# Mutations in a minibinder against a Bifidobacteriaceae XRE family regulator

A phenylalanine on one of the target's helices lies at the centre of this site, with nonpolar side chains and several acidic residues around it. The target is an XRE family transcriptional regulator from Bifidobacteriaceae, possibly just one domain of it, and the design is an 87-residue minibinder.

Target sequence: MSNLDYNLPEPTKAQLEYARYLSRFQAPRERRTLFARTESDIAAAFREETANHSWNADDLASQAGIDPRFADALLQRGEAPIEAVFSAADALGIDIAALPLSSLGNTR

Starting binder sequence: SDEEIIKVFEKLGLEFAVNIYLYAEKNGYSEERLKKLLRMQANSAAARVAPQLHEMGVEKPEEVLTDEMKDKAVDRLLEKAEEKASQ

Co-folded model of the target and the binder:
């Protein structure tokens, strides 16, 4: 043990490599985990991430491969078929951990 | 080691998979459509699965999180979700 009270050991090369490896999977703030309890939570998260990508609703629809009506509804009200929600999340880099499934998908 | 990977998907996603199963049942989804939803959920979950695999000693989790592995995880999640929903 070092005789200096406040010295911290330098990280080993292996520790630095592991930390760099982990940061690839804990991707910088572009990867968001969403725990949505309401459709408002869905809309807010998706609007924020769409804006972070400098996309409008049509861009989201194009990137996600979904009907533009669903992209618009998703951003305004958080109301879209569950498949559209997942497709849009994939395009935006959102990791969905929970959805308010009791109300989702009631739109046609 | 496939079983170990599948169990990480179970640990992180079974609760959501049960909810997806109940949603699909409520809305009259075919088994094919339900499996598609579970696969979309598994794709979404991979970002959380990969760090756990690395902690368990998997050097390059992205190389073992193949489409085939995700399909196997989906089969397991469906089996377990059906089991849990019937309780």
């Amino acid at each position: 043990m070092s005789n200096l009270d406040y010295n911290l050991p330098e990280p080993t090369k292996a520790q630095l490599e592991y930390a760099r490896y982990l940061s690839r999977f804990q991707a910088p703030r572009e990867r968001r985990t969403l725990f949505a309890r309401t459709e408002s939570d869905i809309a807010a998260a998706f609007r924020e991430e769409t804006a972070n990508h400098s996309w409008n609703a049509d861009d989201l629809a194009s990137q996600a491969g979904i009907d533009p009506r669903f992209a618009d509804a998703l951003l305004q009200r958080g109301e879209a078929p569950i498949e559209a929600v997942f497709s849009a999340a994939d395009a935006l880099g959102i990791d969905i951990a929970a959805l308010p499934l009791s109300s989702l998908g009631n739109t046609r | 080691s496939d079983e170990e990977i599948i169990k990480v998907f179970e640990k992180l996603g079974l609760e959501f998979a049960v909810n997806i199963y109940l949603y699909a049942e409520k809305n009259g989804y075919s088994e094919e459509r339900l499996k598609k939803l579970l696969r979309m959920q598994a794709n979404s979950a991979a970002a959380r699965v990969a760090p756990q695999l690395h902690e368990m000693g998997v050097e390059k989790p992205e190389e073992v999180l193949t489409d085939e592995m995700k399909d196997k995880a989906v089969d397991r999640l469906l089996e377990k979700a059906e089991e849990k929903a019937s309780q």

At the start, the binder's first helix sets Phe16 against target Phe86 and the stretch from Ile96 to Leu99, and Tyr23 against target Ile82, Leu101 and Leu104. From the second helix, Met40, Gln41 and Ser44 also meet target Phe86, while Arg33 forms a salt bridge with target Glu83.

All structures and binding effects here are computed rather than measured, so they may be mistaken. Each mutant is made from the best design so far, called the parent, and is compared with it.

## Phenylalanine in place of His54

Binder His54, in the second helix, rests against target Tyr18. With phenylalanine in its place, predicted binding is about the same, and the parent stays. The new ring touches target Glu17, Tyr18 and Tyr21. Binder Pro51 meets target Ala14 and binder Glu62 hydrogen-bonds to target Tyr21, while binder Tyr23 leaves target Leu104. The added contacts bring no evident net benefit.

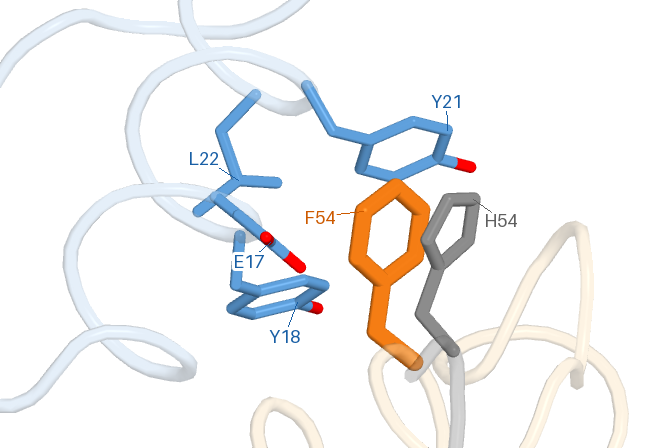
Phenylalanine (orange) in place of binder His54 (gray), with target Glu17, Tyr18, Tyr21 and Leu22 in blue. Dashes in these pictures mark polar contacts in a single prediction; only those that persist from model to model count as bonds in the text.

## Asparagine in place of Ala47

Binder Ala47, in the second helix, only grazes target Arg31. With asparagine there, predicted binding is better than the parent's, and this mutant becomes the parent. Asn47 lies against target Arg31 and Asp95 and hydrogen-bonds to Asp95, so a neutral amide probably suits this spot of mixed charge. The binder also shifts, separating its Tyr23, Met40 and His54 from target Leu104, Ser87 and Tyr18, respectively.

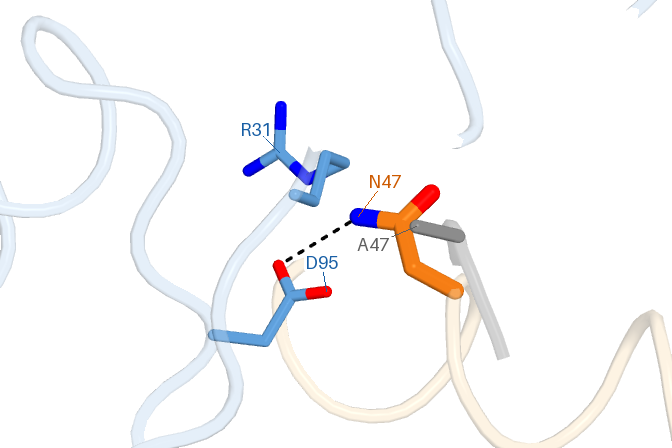
Asparagine in place of binder Ala47, with target Arg31 and Asp95.

## Phenylalanine in place of His54, with Asn47 present

In the new parent, binder His54 has no lasting contact with the target. The binder with phenylalanine here is predicted to be a far weaker hit than the parent, and is dropped. It has no reliable placement on the target, so contacts cannot explain the loss. The same mutation can evidently fare very differently in different parents.

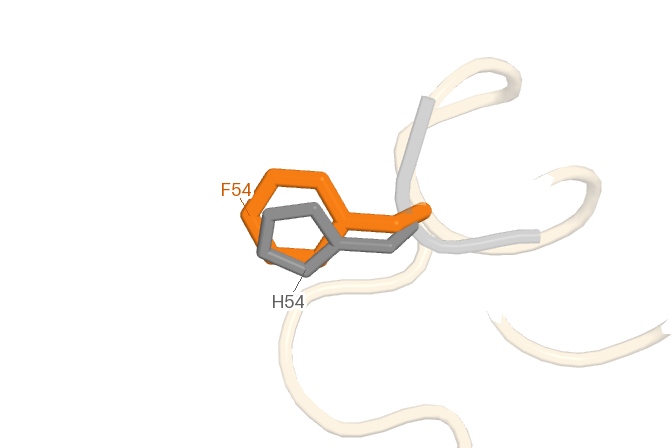
Phenylalanine in place of binder His54, laid onto the parent's pose, with no target residue near enough to draw.

## Tryptophan in place of Phe16 and methionine in place of Arg33

Binder Phe16 nestles among target Phe86 and Ile96 to Leu99, and binder Arg33 pairs with target Glu83. The mutant with tryptophan and methionine at these positions is classed by prediction as strongly affinity-lowering, and is not kept. No dependable bound arrangement emerges. Crowding by the larger ring and removal of the salt bridge are both plausible causes, which this mutant cannot separate.

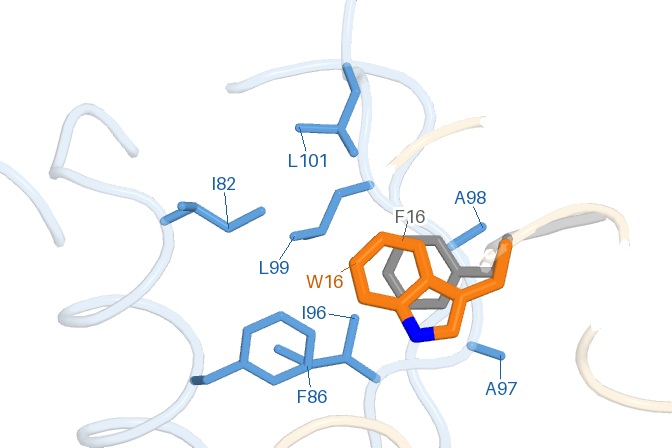
Tryptophan in place of binder Phe16, laid onto the parent's pose, with target Ile82, Phe86, Ile96 to Leu99 and Leu101.

## Lysine in place of Glu4 and leucine in place of Gln41

Binder Glu4, in the first helix, makes no regular target contact, while Gln41, in the second, leans on target Phe86. Modelling suggests that lysine and leucine here together enhance recognition of the target, and both pass into the parent. Lys4 does not engage the target either, and Leu41 only brushes Phe86, so the contacts leave the gain unexplained. A less negative charge or a steadier helix might help, but neither mutation can be credited alone.

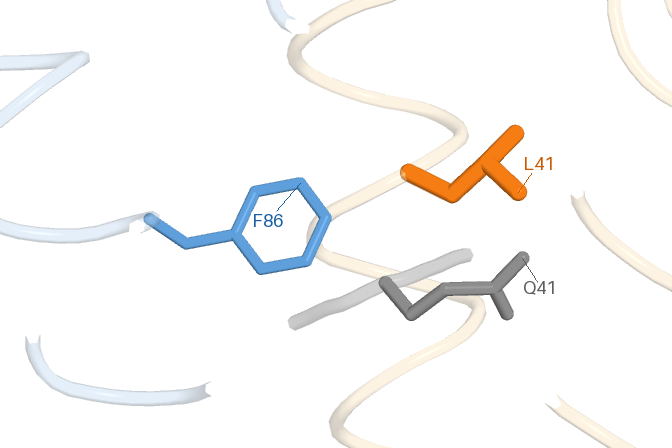
Leucine in place of binder Gln41, with target Phe86.

## Tryptophan in place of Phe16

Binder Phe16 still sits against target Phe86 and Ile96 to Leu99. On its own, the tryptophan substitution is predicted to reduce affinity greatly, and the parent stays. Again the binder cannot be placed with confidence. This mutation is enough for a large loss with Arg33 intact, probably because the indole is too bulky for the pocket.

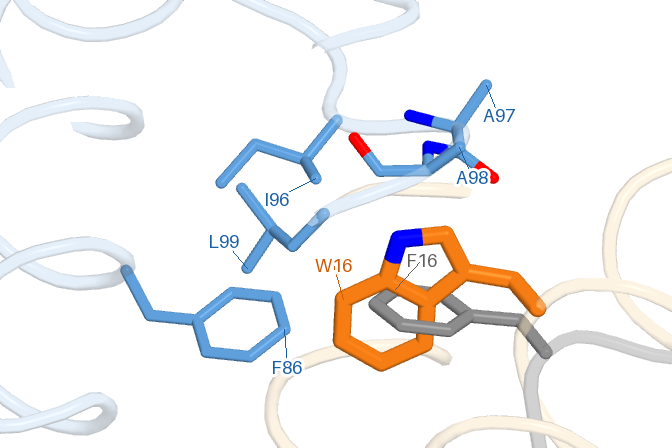
Tryptophan in place of binder Phe16, with target Phe86 and Ile96 to Leu99.

## Tryptophan in place of Asn19 and tyrosine in place of Pro61

Binder Asn19, in the first helix, just reaches target Leu101, and binder Pro61, in a loop, touches target Tyr18 and Tyr21. Under these two mutations, predicted binding is far worse, and neither is kept.

Trp19 spreads over target Ile82, Leu99 to Leu101, Ser103 and Leu104, hydrogen-bonding to the backbone of Leu99 and Pro100. Tyr61 retains only target Tyr21. The binder moves, and its Tyr23 trades target Leu101 for Leu104. The indole may displace a better fit, or the loop may need proline's rigidity.

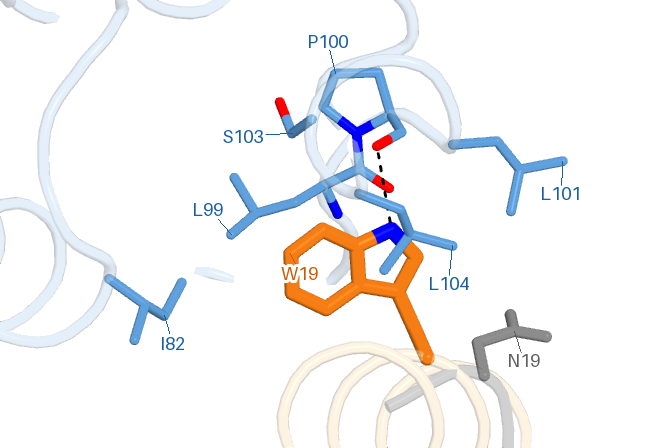
Tryptophan in place of binder Asn19, with target Ile82, Leu99 to Leu101, Ser103 and Leu104.

## Glutamate in place of Ser44

In this parent, Ser44 on the binder's second helix lies against target Asp95. With glutamate there, computed binding is far worse than the parent's, and the mutant is dropped. Its position on the target is uncertain. A longer, negative side chain is likely to be both cramped and repelled near target Asp90 and Asp95.

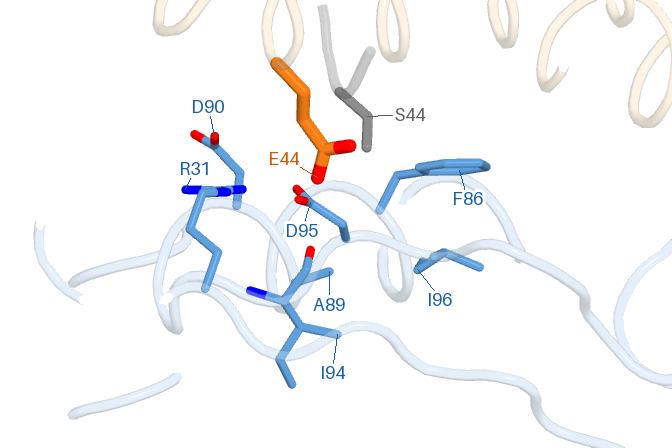
Glutamate in place of binder Ser44, with target residues including Arg31, Phe86, Asp90 and Asp95.

## Arginine in place of Met40

Binder Met40, in the second helix, rests on target Phe86. The binder with arginine here is a stronger predicted hit and becomes the parent. Arg40 keeps the Phe86 contact, hydrogen-bonds to target Ser87 and forms a salt bridge with target Asp90, and binder Leu37 now reaches Phe86 too. Arginine seems to fit because its long stem covers the ring while its charged tip finds the polar residues beyond.

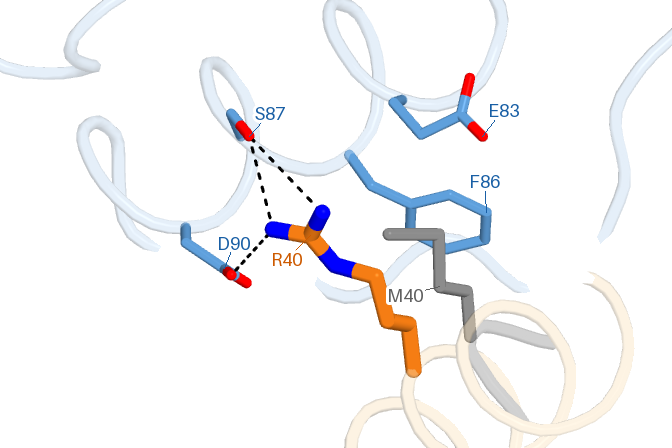
Arginine in place of binder Met40, with target Glu83, Phe86, Ser87 and Asp90.

## Asparagine in place of Tyr29

Binder Tyr29, in the loop between the first two helices, covers target Ile82. The asparagine mutant is predicted to be sharply affinity-lowering and is set aside. It yields no trustworthy complex. A short polar amide presumably cannot replace an aromatic ring against this nonpolar side chain.

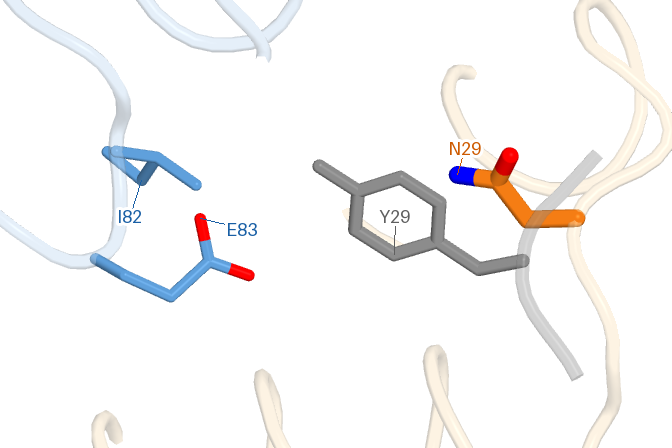
Asparagine in place of binder Tyr29, with target Ile82 and Glu83.

## Aspartate in place of Glu55

Binder Glu55, in the second helix, has no consistent partner on the target. Modelling suggests that aspartate here has little effect on recognition, and the parent stays. Asp55 finds no partner either, which fits a mild, charge-preserving change outside the interface.

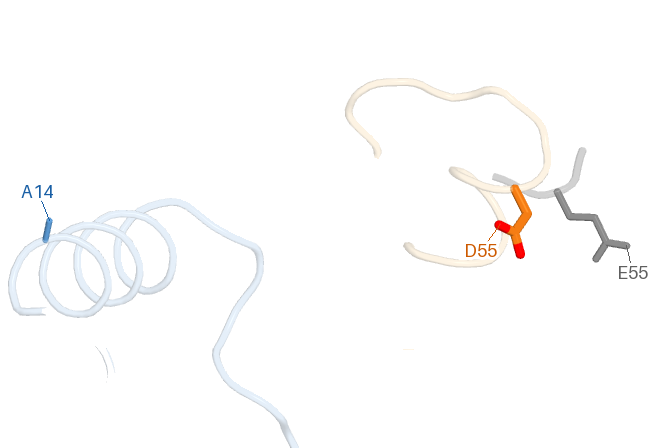
Aspartate in place of binder Glu55, with target Ala14.

## Valine in place of Arg40

Binder Arg40 engages target Phe86, Ser87 and Asp90. The valine substitution is expected to reduce affinity greatly and is not kept. Val40 still touches Phe86, but the hydrogen bond and salt bridge are gone, and the binder shifts, bringing its His54 against target Phe25. The lost polar bonds probably matter, and valine's poor fit to helices may add to the cost.

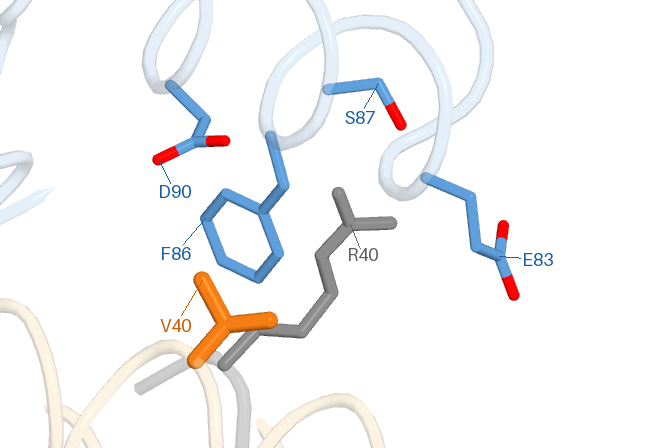
Valine in place of binder Arg40, with target Glu83, Phe86, Ser87 and Asp90.

## Methionine in place of Phe16

Binder Phe16 spans target Phe86 and Ile96 to Leu99. With methionine in its place, predicted binding is far worse, and the parent stays. Met16 touches target Ala97 to Leu99 and Leu101 but misses Phe86 and Ile96. The binder repositions, and its Arg48 meets target Thr33. Since both a flexible chain and a larger ring fare poorly, the pocket appears to favor phenylalanine's size and shape.

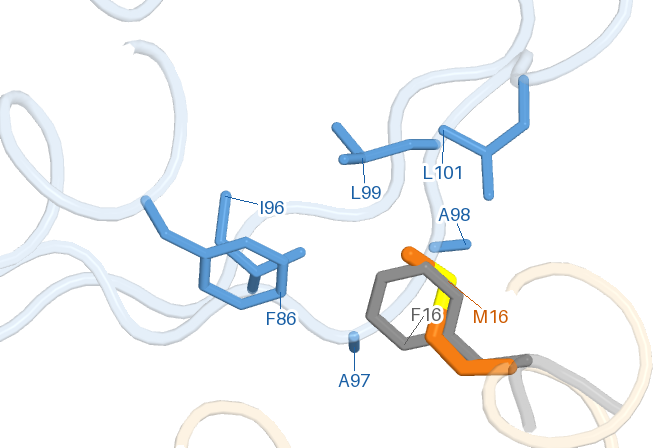
Methionine in place of binder Phe16, with target Phe86, Ile96 to Leu99 and Leu101.

## Glutamine in place of Leu37 and lysine in place of Ser44

On the binder's second helix, Leu37 touches target Ile82, Glu83 and Phe86, and Ser44 touches target Asp95. After both mutations, modelled binding is far worse than the parent's, and neither is carried forward.

Gln37 keeps Ile82 and Glu83 but loses Phe86. Lys44 lies against target Phe86 and Asp95, forms salt bridges with Asp90 and Asp95, and hydrogen-bonds to the Ile94 backbone. The binder shifts: its Asn19 engages target Leu99 and Leu101 and its Ile20 meets target Ile82, while its Phe16 and Tyr23 lose target Ala97 and Leu101, respectively. Disturbed nonpolar packing may outweigh the new bonds, though either mutation could be responsible.

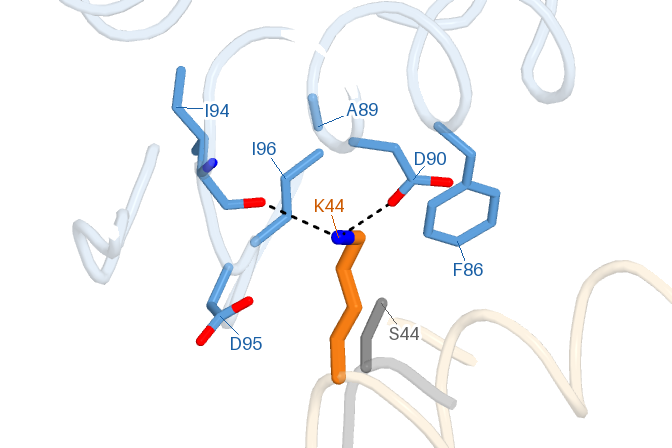
Lysine in place of binder Ser44, with target Phe86, Ala89, Asp90 and Ile94 to Ile96.

## Leucine in place of Ile20 and glycine in place of Arg40

Binder Ile20, in the first helix, contacts target Phe86 and Leu101, while binder Arg40 reaches across Phe86 to target Ser87 and Asp90. The binder with leucine and glycine here is a far weaker predicted hit, and is dropped. Leu20 keeps the same partners, whereas Gly40 scarcely meets Phe86 and loses the polar bonds. The valine result makes glycine the likelier cause, although it is not tested alone.

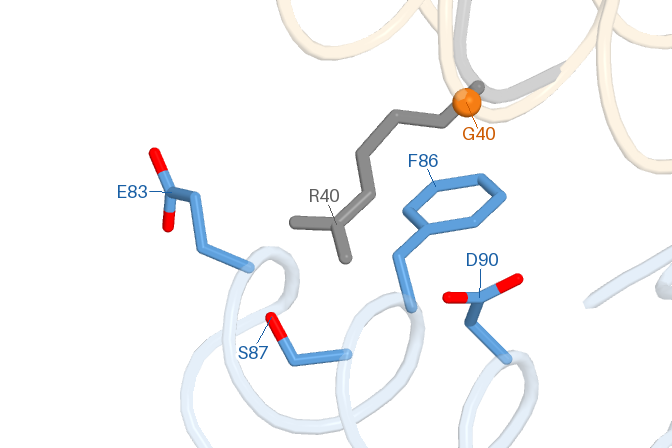
Glycine in place of binder Arg40, with target Glu83, Phe86, Ser87 and Asp90.

## Arginine in place of Tyr23 and glutamine in place of Glu55

Binder Tyr23, in the first helix, lies on target Ile82 and Leu101, while binder Glu55 has no stable contact. This double mutant is computed to be strongly affinity-lowering, and the parent stays. Arg23 instead touches target Leu104 and Gly105 and hydrogen-bonds to the backbone of Ser103 and Leu104, and binder Ile20 loses target Phe86. Gln55 remains unengaged, so lost aromatic packing is the more plausible, though unproven, explanation.

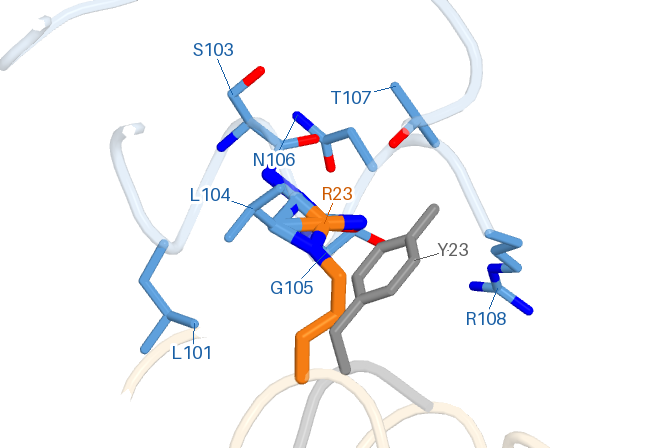
Arginine in place of binder Tyr23, with target Leu101 and Ser103 to Arg108.

## Arginine in place of Asn47

Binder Asn47 touches and hydrogen-bonds to target Asp95. Modelling suggests that arginine here greatly hinders recognition, and it is not kept. Arg47 forms a salt bridge with Asp95 but also presses against target Arg31. Repulsion between the two arginines probably outweighs the new pairing.

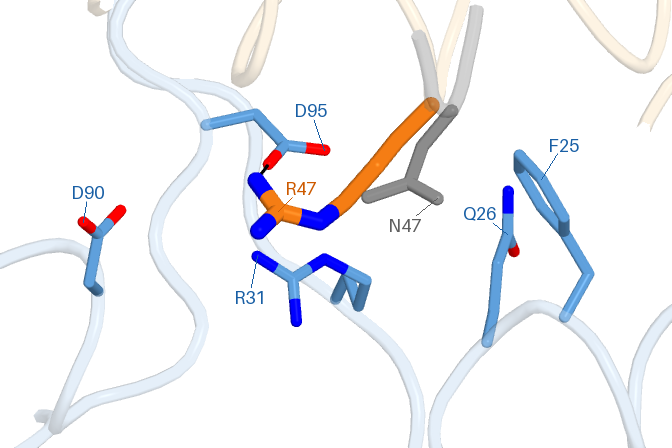
Arginine in place of binder Asn47, with target Phe25, Gln26, Arg31, Asp90 and Asp95.

## The resulting design

The best design overall has lysine in place of Glu4, arginine in place of Met40, leucine in place of Gln41 and asparagine in place of Ala47. Its predicted binding is far better than the starting binder's, and its interface is modelled with confidence.

Final binder sequence: SDEKIIKVFEKLGLEFAVNIYLYAEKNGYSEERLKKLLRRLANSAANRVAPQLHEMGVEKPEEVLTDEMKDKAVDRLLEKAEEKASQ

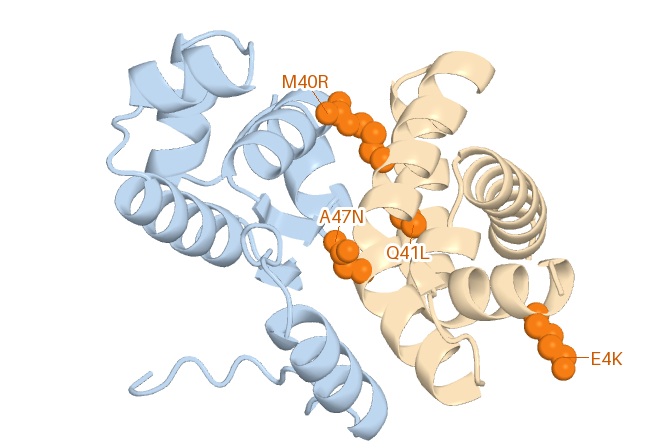
The whole final complex, with the target pale blue, the binder pale orange and the side chains that differ from the start as orange spheres.

## What this target wants from a binder

The predictions favor a closely fitted nonpolar face over target Ile82, Phe86, Ile96 to Leu99 and Leu101. On the binder, this means phenylalanine at position 16, rather than tryptophan or methionine, and tyrosine rather than asparagine at 29. Aliphatic Ile20 and Leu37 and aromatic Tyr23 complete the face, and Arg33 pairs with target Glu83, though these four are only tested alongside other mutations.

Along the polar edge, the predictions favor arginine at binder position 40, reaching target Ser87 and Asp90, with a small serine at 44 and a neutral asparagine at 47 beside target Asp95. Binder Lys4 and Leu41 are favored as a pair, for reasons the contacts do not show.

The predictions argue against short side chains at 40, long charged ones at 44 and a positive charge next to target Arg31. Extra contacts alone are a poor guide, since mutants that gain them while disturbing the nonpolar face are predicted to bind far worse.